# Replacements in an antibody Fv against a cupin barrel

The site posed a mixed chemical problem: a binder had to cover hydrophobic side chains on the target's strands while satisfying exposed backbone and neighbouring polar loops. The target was a Cupin 2 conserved barrel domain protein from the Parcubacteria group. All structures and binding effects here were predicted by computation, and none was measured.

Target sequence: MKNLLPLVPKQIIKEIEYQSDSIISKVLLQSEKLNLTLFAMAAGQEFSPHTTTREVIVHILEGKGDFMLGDVWHKFGPGDYFYMPEKLLHAIKAKSNFKFLLYLY

Starting Fv: VH: QVQLQQPGTELVNPGASLKMSCKTSGYTITDAPMHWVKQTPGQGLEWIGAINPSKGKTSYSQKFKGKATLTTDTSSSTAYMQLSSLTSEDSAVYYCARELEGSFDYWGQGTSVTVSS VL: QIVLTQSPSSLAVSVGEKVTLSCKSSQSLRSDRGPGDGLAWYQQKSGRSPKLLLHWGIIKYSGVPDRFTGSGSGTDFTLTISSVKAEDLAVYYCQQGLTDTSTFGGGTKLEIK

Computed backbone of the complex, before any changes:
Amino acid sequence: MKNLLPLVPKQIIKEIEYQSDSIISKVLLQSEKLNLTLFAMAAGQEFSPHTTTREVIVHILEGKGDFMLGDVWHKFGPGDYFYMPEKLLHAIKAKSNFKFLLYLY
Amino acid sequence: QVQLQQPGTELVNPGASLKMSCKTSGYTITDAPMHWVKQTPGQGLEWIGAINPSKGKTSYSQKFKGKATLTTDTSSSTAYMQLSSLTSEDSAVYYCARELEGSFDYWGQGTSVTVSS
Amino acid sequence: QIVLTQSPSSLAVSVGEKVTLSCKSSQSLRSDRGPGDGLAWYQQKSGRSPKLLLHWGIIKYSGVPDRFTGSGSGTDFTLTISSVKAEDLAVYYCQQGLTDTSTFGGGTKLEIK
């Protein structure tokens, strides 16, 4: 784990902080097999509808957010997770300050 | 912590070739593509090309096809760029940079190349 | 080839002022590779290598100060510094990585009066 020290436990929520009117990203792992990226979205921030070329697992860590998956909106909160296949159209709305973790593989 | 280490300066004769290094540490070199960027004094950044070290696949700016050759040595965690047929127009600082999904999150300190008679 | 045009080419401001830097692309940078447009912004201080500020158009790379924000989409992008500090003296570049080739804008030189 080149971006992570082995045998050093961390609280993932504390690895990233919100900034007003901003979306912040922090890459925890960059590898050929897996990218692990942490996001902090200020309340009211959005990702416009888009797709990705990789499979994604999203794990909600803090706050409340709405995800459009295909053409259906779902509400998510802490502890929720879900899978997005390649090329699934999705969008994100932060309903509060909102942190989530992306596993791209 | 991720670092890209480059030699500081190179002085070379016109017509020669130069193979410069970019030694990586803090990550596995095959985990991300490596890019090379030219910067002449008083001018901006100019993209040269990239290598995906997992398959050795390269891409080049049209301007640098035939001028630059990108390789990697995974056993030594080092990326290389060879510049051929050097002229004074090749005098510049050359950076290596690690790709993060189309952007460059870590950069070497740059190699200053001077081509003189 | 995708051409990135930055404006202004240079400007000088006082500490505490707000600045807005422009990057225009010759074609849309909308990407299907990630959460935004395939555009990044870099800060380069004299004698130093560039540092990543923003990627995917408007997403701030972790560790970048609050005063830096991005906006825009498609072909028109803006980097804003809400209250300039003396340490912000640098050249700012935009870069596109939409495909397997890349290009940089010509840069904007920010000077502090």
């Amino acid at each position: 784990m080149k971006n992570l020290l082995p045998l050093v436990p961390k609280q993932i929520i504390k690895e990233i902080e919100y900034q007003s009117d901003s979306i912040i990203s922090k890459v925890l792992l960059q590898s050929e097999k897996l990218n692990l990226t942490l996001f902090a979205m200020a309340a009211g921030q959005e990702f416009s509808p888009h797709t990705t070329t990789r499979e994604v697992i999203v794990h909600i860590l803090e706050g409340k957010g709405d995800f459009m998956l295909g053409d259906v909106w779902h509400k998510f909160g802490p502890g929720d997770y879900f899978y997005m296949p390649e090329k699934l159209l999705h969008a994100i709305k932060a309903k509060s300050n909102f942190k989530f973790l992306l596993y791209l593989y | 912590q991720v670092q890209l280490q480059q030699p500081g300066t190179e002085l070379v004769n016109p017509g020669a070739s130069l193979k410069m290094s970019c030694k990586t540490s803090g990550y596995t070199i095959t985990d991300a593509p490596m890019h090379w960027v030219k910067q002449t004094p008083g001018q901006g950044l100019e993209w040269i090309g990239a290598i995906n070290p997992s398959k050795g696949k390269t891409s080049y700016s049209q301007k640098f096809k035939g001028k630059a050759t990108l390789t990697t040595d995974t056993s030594s965690s080092t990326a290389y760029m060879q510049l051929s047929s050097l002229t004074s127009e090749d005098s510049a600082v050359y950076y290596c940079a690690r790709e993060l999904e189309g952007s460059f999150d870590y950069w070497g300190q740059g190699t200053s190349v001077t081509v003189s008679s | 080839q995708i051409v990135l045009t930055q404006s202004p080419s240079s400007l000088a401001v006082s500490v505490g002022e707000k600045v807005t830097l422009s990057c225009k692309s010759s074609q849309s940078l909308r990407s299907d590779r990630g959460p935004g447009d395939g555009l990044a912004w870099y800060q380069q201080k004299s004698g130093r290598s560039p540092k990543l500020l923003l990627h995917w158009g408007i997403i701030k790379y972790s560790g970048v100060p609050d005063r830096f924000t991005g906006s825009g989409s498609g072909t028109d992008f803006t980097l804003t510094i809400s209250s300039v500090k003396a340490e912000d003296l640098a050249v700012y570049y935009c870069q596109q990585g939409l495909t397997d080739t890349s290009t940089f804008g010509g840069g904007t030189k920010l000077e502090i009066k």

HC and LC mark the binder's heavy and light chains, and unmarked residues belong to the target. Numbering runs sequentially along each chain. Each step was made on the running best and compared with it.

## Step 1: HC T28S and R98L

HC Thr28 had no steady contact, and HC Arg98 grazed Gln30. It seemed that the pair left predicted affinity lower, so it was dropped. HC Ser28 brushed Met1, HC Leu98 held nothing, and HC Leu100 gained packing on Gln30. These contacts did not explain the loss.

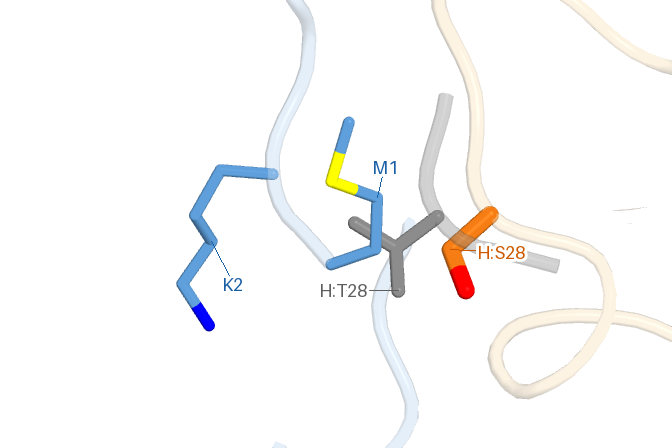
HC T28S near Met1 and Lys2, with the old side chain gray, the new one orange and target residues blue. The close-ups each come from a single predicted structure, whose polar contacts are dashed; the text goes by what most predictions agree on, which may be fewer bonds.

## Step 2: LC P35L and I59D

LC Pro35 packed against Phe47 and His50, and LC Ile59 against Ile23, Phe39 and Phe47. Honestly, the mutant looked like a large step backward in predicted binding, and was discarded. It could not be placed reliably on the target. Burying a carboxylate among hydrophobic residues was probably costly, though losing proline's rigidity may have contributed.

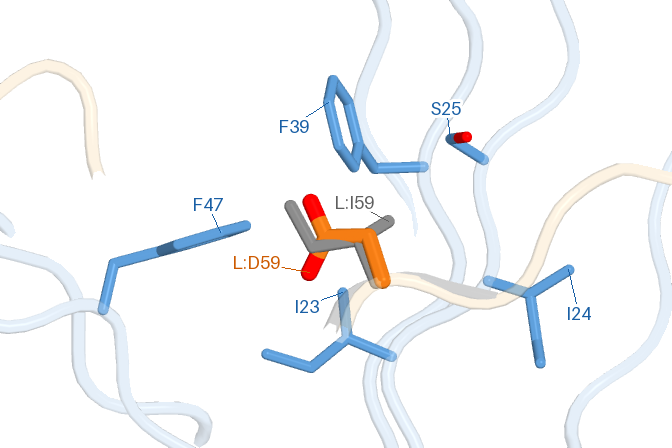
LC I59D beside Ile23, Phe39 and Phe47, drawn on the earlier design's pose.

## Step 3: HC G26Y

HC Gly26, in CDR-H1, made no lasting contact. If tyrosine was introduced here, binding was predicted to improve, and this became the running best. The ring rested on Leu4, probably covering nonpolar surface that glycine could not reach.

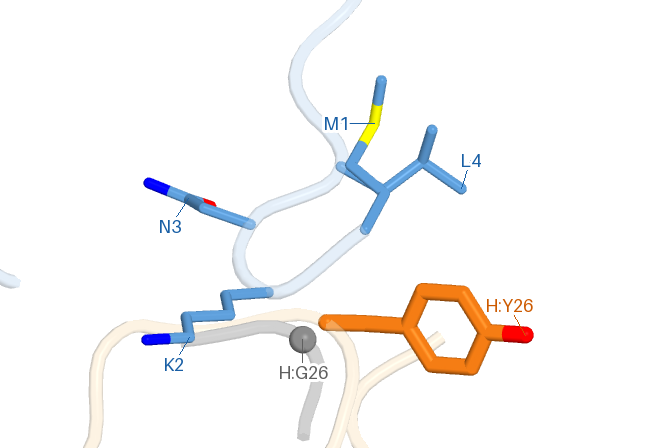
HC G26Y beside Met1 through Leu4.

## Step 4: HC L100T and LC G34N

HC Leu100 packed against Val27, while LC Gly34 skimmed His50, Thr51 and Thr52. These replacements seemed to leave predicted affinity where it was, and were not kept. HC Thr100 covered Val27 and Gln30, LC Asn34 stayed peripheral, and HC Glu101 traded its Asn35 hydrogen bond for an Arg54 salt bridge. Threonine apparently preserved enough packing.

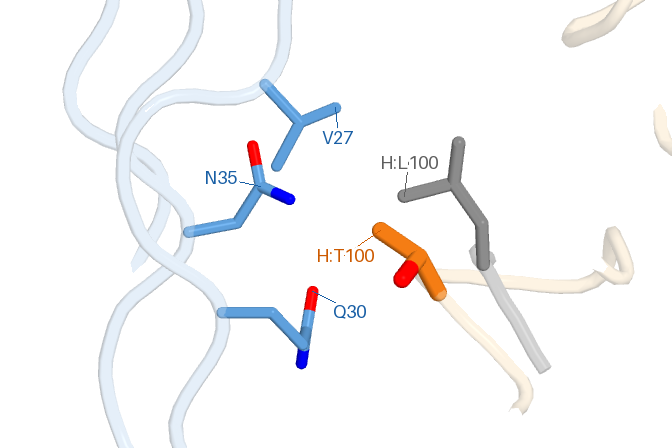
HC L100T with Val27, Gln30 and Asn35.

## Step 5: LC I59P, Y61K and S62I

In CDR-L2, LC Ile59 sat on the hydrophobic patch and LC Tyr61 grazed Ser25. LC Ser62 paired with Ser25 through backbone hydrogen bonding and leaned on Lys26. The mutant looked far worse in the prediction and was set aside. No dependable pose emerged. Proline may have distorted the backbone pairing, but no replacement was isolated.

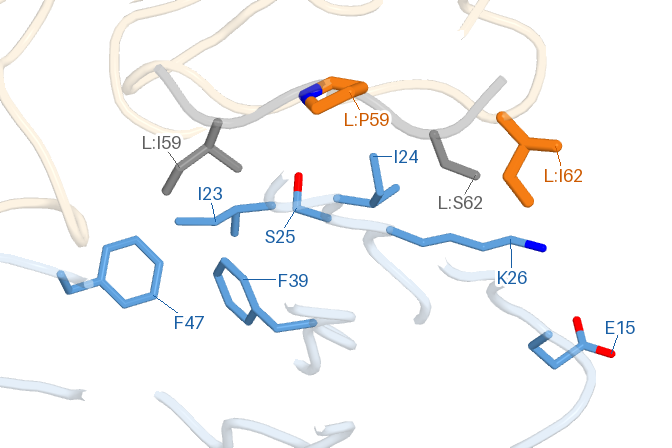
LC I59P and S62I along Ile23 through Lys26, drawn on the earlier design's pose.

## Step 6: HC Y27V and LC S62T

HC Tyr27 lightly touched Lys2 and Asn3, and LC Ser62 held Ser25 and Lys26. With both replacements introduced, binding was expected to weaken, so the running best stood. LC Thr62 kept serine's contacts, whereas HC Val27 had no steady partner. The lost ring, which may have supported CDR-H1, was the likelier cause.

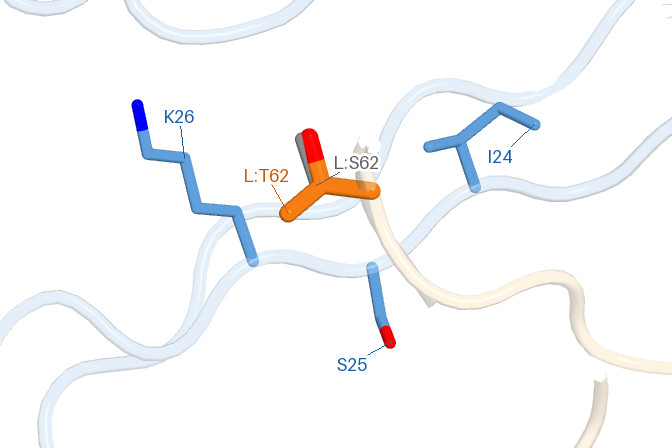
LC S62T beside Ile24, Ser25 and Lys26.

## Step 7: HC D31Y

HC Asp31 packed against Ser31 and hydrogen-bonded to the Glu32 backbone. Tyrosine appeared to leave predicted affinity lower and was not retained. It packed against Gln30 and Ser31 but lost the hydrogen bond, suggesting that this polar turn suited a compact polar side chain better than a bulky ring.

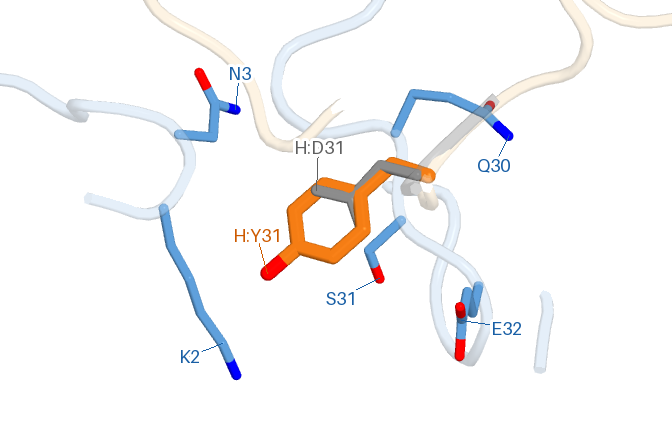
HC D31Y with Gln30, Ser31 and Glu32.

## Step 8: LC I59V and Y61F

LC Ile59 contacted Ile23, Phe39 and Phe47, while LC Tyr61 only brushed Ser25. This mutant looked like an improvement in modelled binding and became the running best. LC Val59 kept all three partners and added Ser25, and LC Phe61 remained marginal. LC Asp32 gained Thr52 packing and another backbone bond to Thr53, while HC Glu101 switched from Asn35 to Arg54. The smaller valine may have let the light chain settle closer, though neither replacement was tested alone.

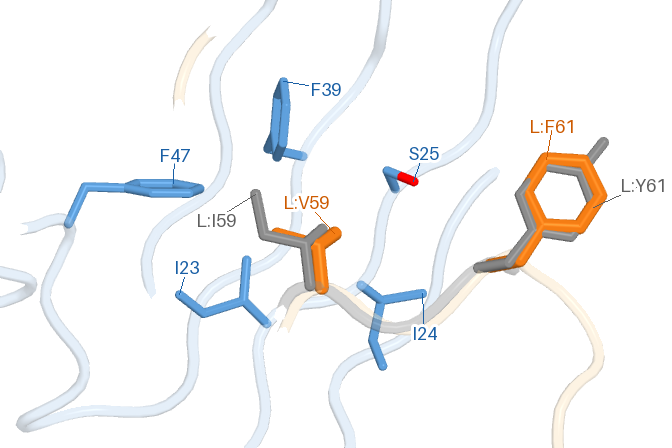
LC I59V and Y61F with Ile23, Ser25, Phe39 and Phe47.

## Step 9: HC E101T with LC R30M and P35H

HC Glu101 formed a salt bridge with Arg54, and LC Arg30 grazed Pro49. LC Pro35 lay against Phe39 and Phe47, its backbone bonded to His50. If all three were replaced, binding was predicted to weaken, so none was kept. HC Thr101 merely brushed Gln30, LC Met30 held nothing, and LC His35 packed on Leu102 instead. Neighbouring CDR-L1 bonds to His50 and Thr53 also disappeared, hinting that the loop had shifted.

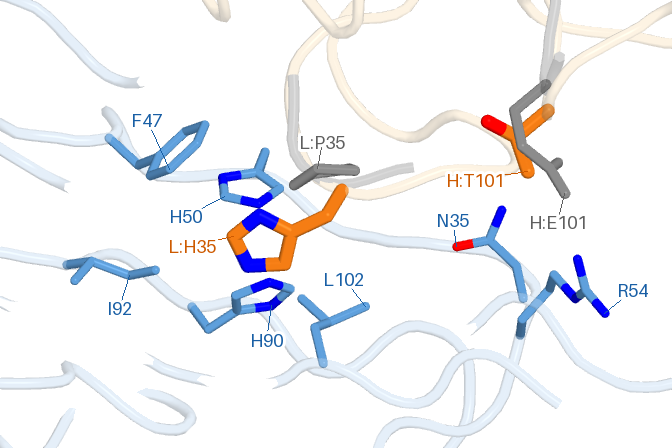
LC P35H and HC E101T with Phe47, His50, Arg54 and Leu102.

## Step 10: HC D31E and S54T with LC F61Y

HC Asp31 engaged Ser31 and the Glu32 backbone, HC Ser54 hydrogen-bonded to Glu32, and LC Phe61 skimmed Ser25. The combination seemed to lower predicted affinity and was dropped. HC Glu31 gained a Lys2 salt bridge but lost the side-chain bond to the Glu32 backbone. HC Thr54 hardly reached Glu32, and LC Tyr61 stayed marginal. The looser hold on Glu32 plausibly outweighed the new charge pair.

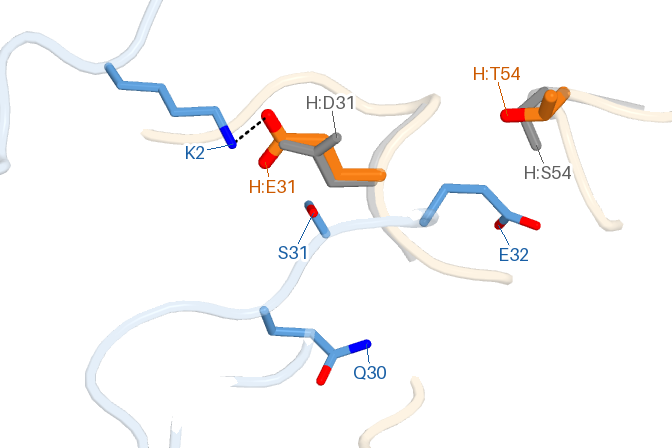
HC D31E and S54T with Lys2, Ser31 and Glu32.

## Step 11: HC Y27F and LC S62T

HC Tyr27 grazed Lys2, and LC Ser62 still held Ser25 and Lys26. Honestly, the mutant looked like a wash in the prediction, and the running best stayed. HC Phe27 made a backbone bond with Met1, LC Thr62 matched serine, and HC Asp31 lost one bond to Glu32. Compared with step 6, this suggested that HC position 27 needed its ring more than its hydroxyl.

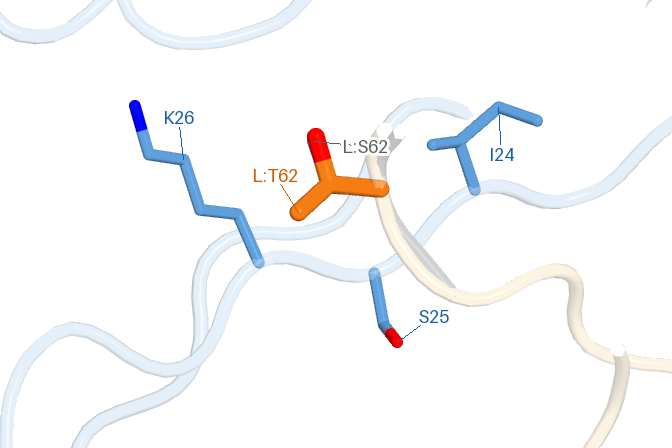
LC S62T against Ile24 through Lys26.

## Step 12: HC Y26G and LC V59I

HC Tyr26 now rested on Asn3, and LC Val59 on Ile23, Ser25, Phe39 and Phe47. With the starting residues restored, binding was expected to weaken, so both reversions were rejected. HC Gly26 lost contact. LC Ile59 kept valine's partners, but CDR-L1 gave up contacts with Phe39, Thr52 and Thr53. Both the missing ring and the bulkier isoleucine may have contributed.

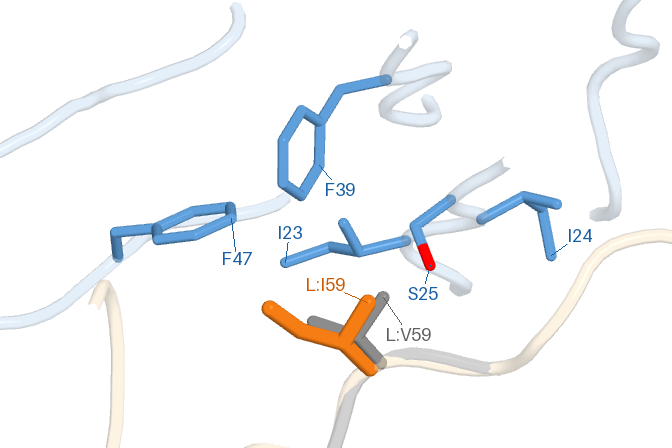
LC V59I with Ile23, Ser25, Phe39 and Phe47.

## Step 13: HC T28L

HC Thr28 packed against Lys2 and hydrogen-bonded to it. Leucine seemed to leave predicted affinity unchanged and was not adopted. It found no steady partner, while HC Arg98 gained packing on Gln30. The Lys2 bond, probably exposed to water, appeared dispensable.

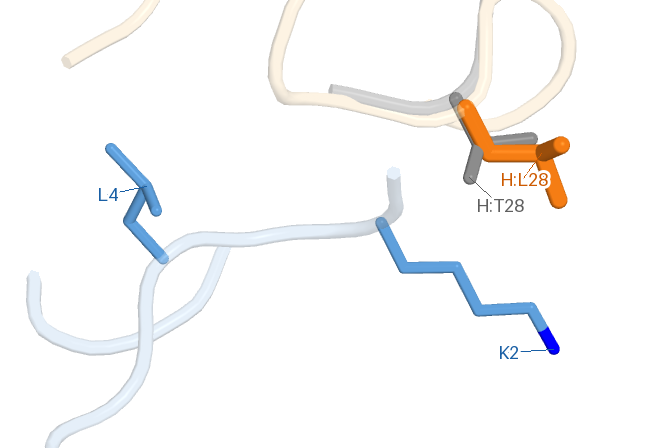
HC T28L near Lys2 and Leu4.

## Step 14: HC E101N

HC Glu101, in CDR-H3, paired with Arg54. The mutant looked about level in modelled binding, and glutamate stayed. HC Asn101 only skimmed Gln30, Asn35 and Arg54, while HC Asp31 gained a backbone bond to Gln30. The salt bridge apparently added little, which made CDR-L1 the likelier source of the loss in step 9.

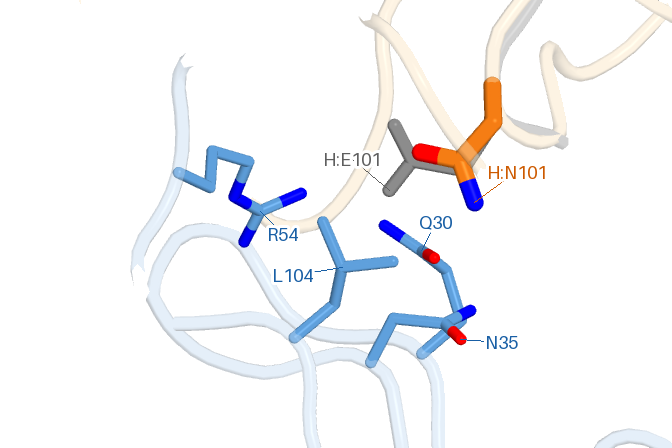
HC E101N with Gln30, Asn35 and Arg54.

## Step 15: HC T28Y with LC G36S and V59M

HC Thr28 held Lys2, LC Gly36 grazed His50, and LC Val59 occupied the hydrophobic patch. If these replacements were introduced, binding was predicted to weaken sharply, so they were discarded. HC Tyr28 brushed Asn3, LC Ser36 held nothing, and LC Met59 kept the patch but lost Ser25. CDR-L1 shed contacts with His50, Thr52 and Thr53. Methionine's length or the loss of a flexible glycine may have displaced that loop.

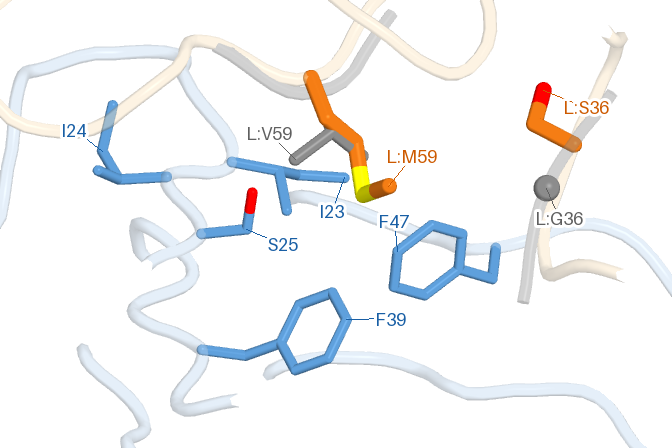
LC V59M and G36S with Ile23, Ser25, Phe39 and Phe47.

## Step 16: HC T28L with LC D32G and F61L

HC Thr28 bonded to Lys2, and LC Phe61 grazed Ser25. LC Asp32 packed against Thr52 and Thr53, with backbone bonds to the latter. The combination seemed to leave predicted affinity higher, and became the running best. HC Leu28 packed on Met1, and LC Leu61 stayed peripheral. LC Gly32 bonded through its backbone to both threonines, and LC Arg30 paired with Thr51, although CDR-L1 lost contacts with Phe47 and His50. Glycine plausibly allowed closer backbone pairing, but it was not tested alone.

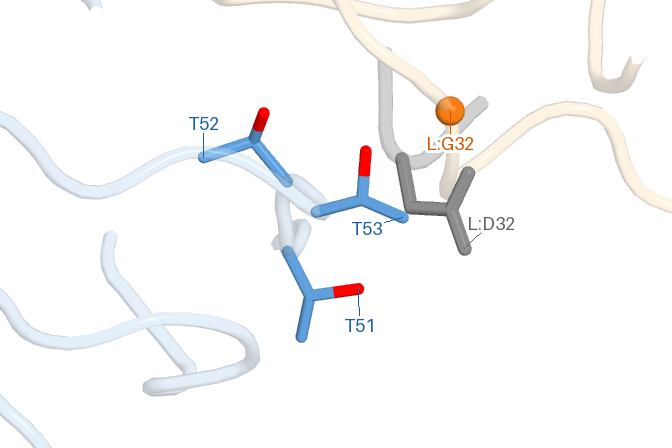
LC D32G beside Thr51, Thr52 and Thr53.

## Step 17: HC L28T

HC Leu28 rested on Met1. The reversion looked like a wash in predicted binding, so leucine stayed. HC Thr28 only brushed Lys2, and LC Ser31 gained a hydrogen bond to Thr51. Together with step 13, this pointed to the light-chain pair as the source of the previous gain.

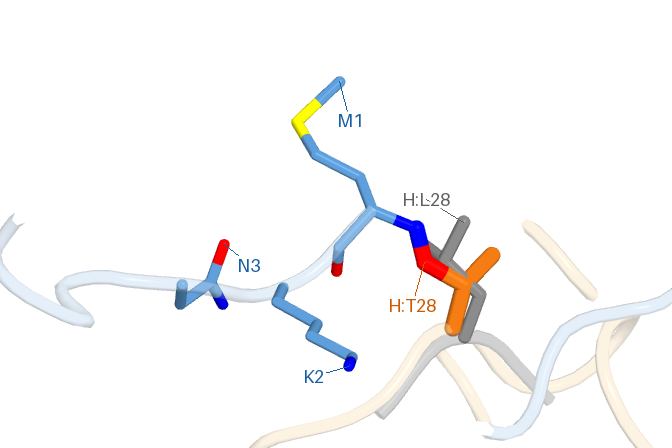
HC L28T near Met1, Lys2 and Asn3.

## The resulting design and the target's preferences

The best design came from step 16 and carried HC G26Y and T28L with LC D32G, I59V and Y61L. It was predicted to bind far better than the start, with a confidently modelled interface.

Final Fv: VH: QVQLQQPGTELVNPGASLKMSCKTSYYLITDAPMHWVKQTPGQGLEWIGAINPSKGKTSYSQKFKGKATLTTDTSSSTAYMQLSSLTSEDSAVYYCARELEGSFDYWGQGTSVTVSS VL: QIVLTQSPSSLAVSVGEKVTLSCKSSQSLRSGRGPGDGLAWYQQKSGRSPKLLLHWGIVKLSGVPDRFTGSGSGTDFTLTISSVKAEDLAVYYCQQGLTDTSTFGGGTKLEIK

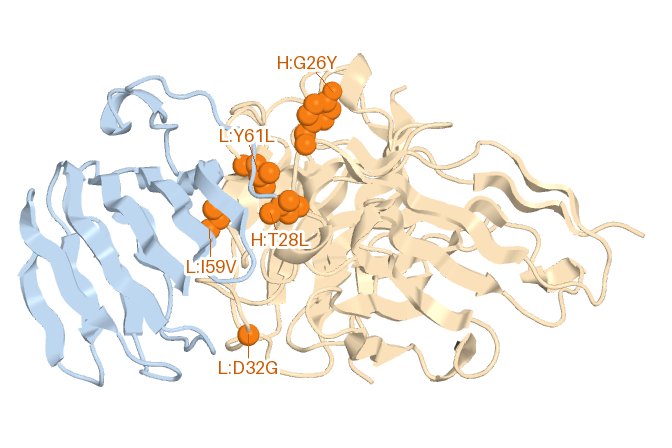
The final complex, with the target pale blue, the binder pale orange and side chains that differ from the start as orange spheres.

The predictions favored a compact hydrophobic residue, preferably valine, at LC 59 against Ile23, Phe39 and Phe47. Beside it, LC Lys60 and Ser62 paired with the backbone of Ile23 and Ser25. CDR-L1 fared best with LC Gly32 along the threonine loop and LC Pro35 against Phe39 and Leu102.

On the heavy chain, the predictions favored small polar residues, HC Asp31 and Ser54, around Glu32, and aromatic rings at HC 26 and 27, although neither ring held a steady contact in the final model. HC 28 accepted threonine or leucine, and HC 101 did not need its charge.

The predictions argued against bulk at HC 31. They also disfavored aspartate, proline or methionine at LC 59 and replacing LC Pro35, though each of these was tried only alongside other replacements.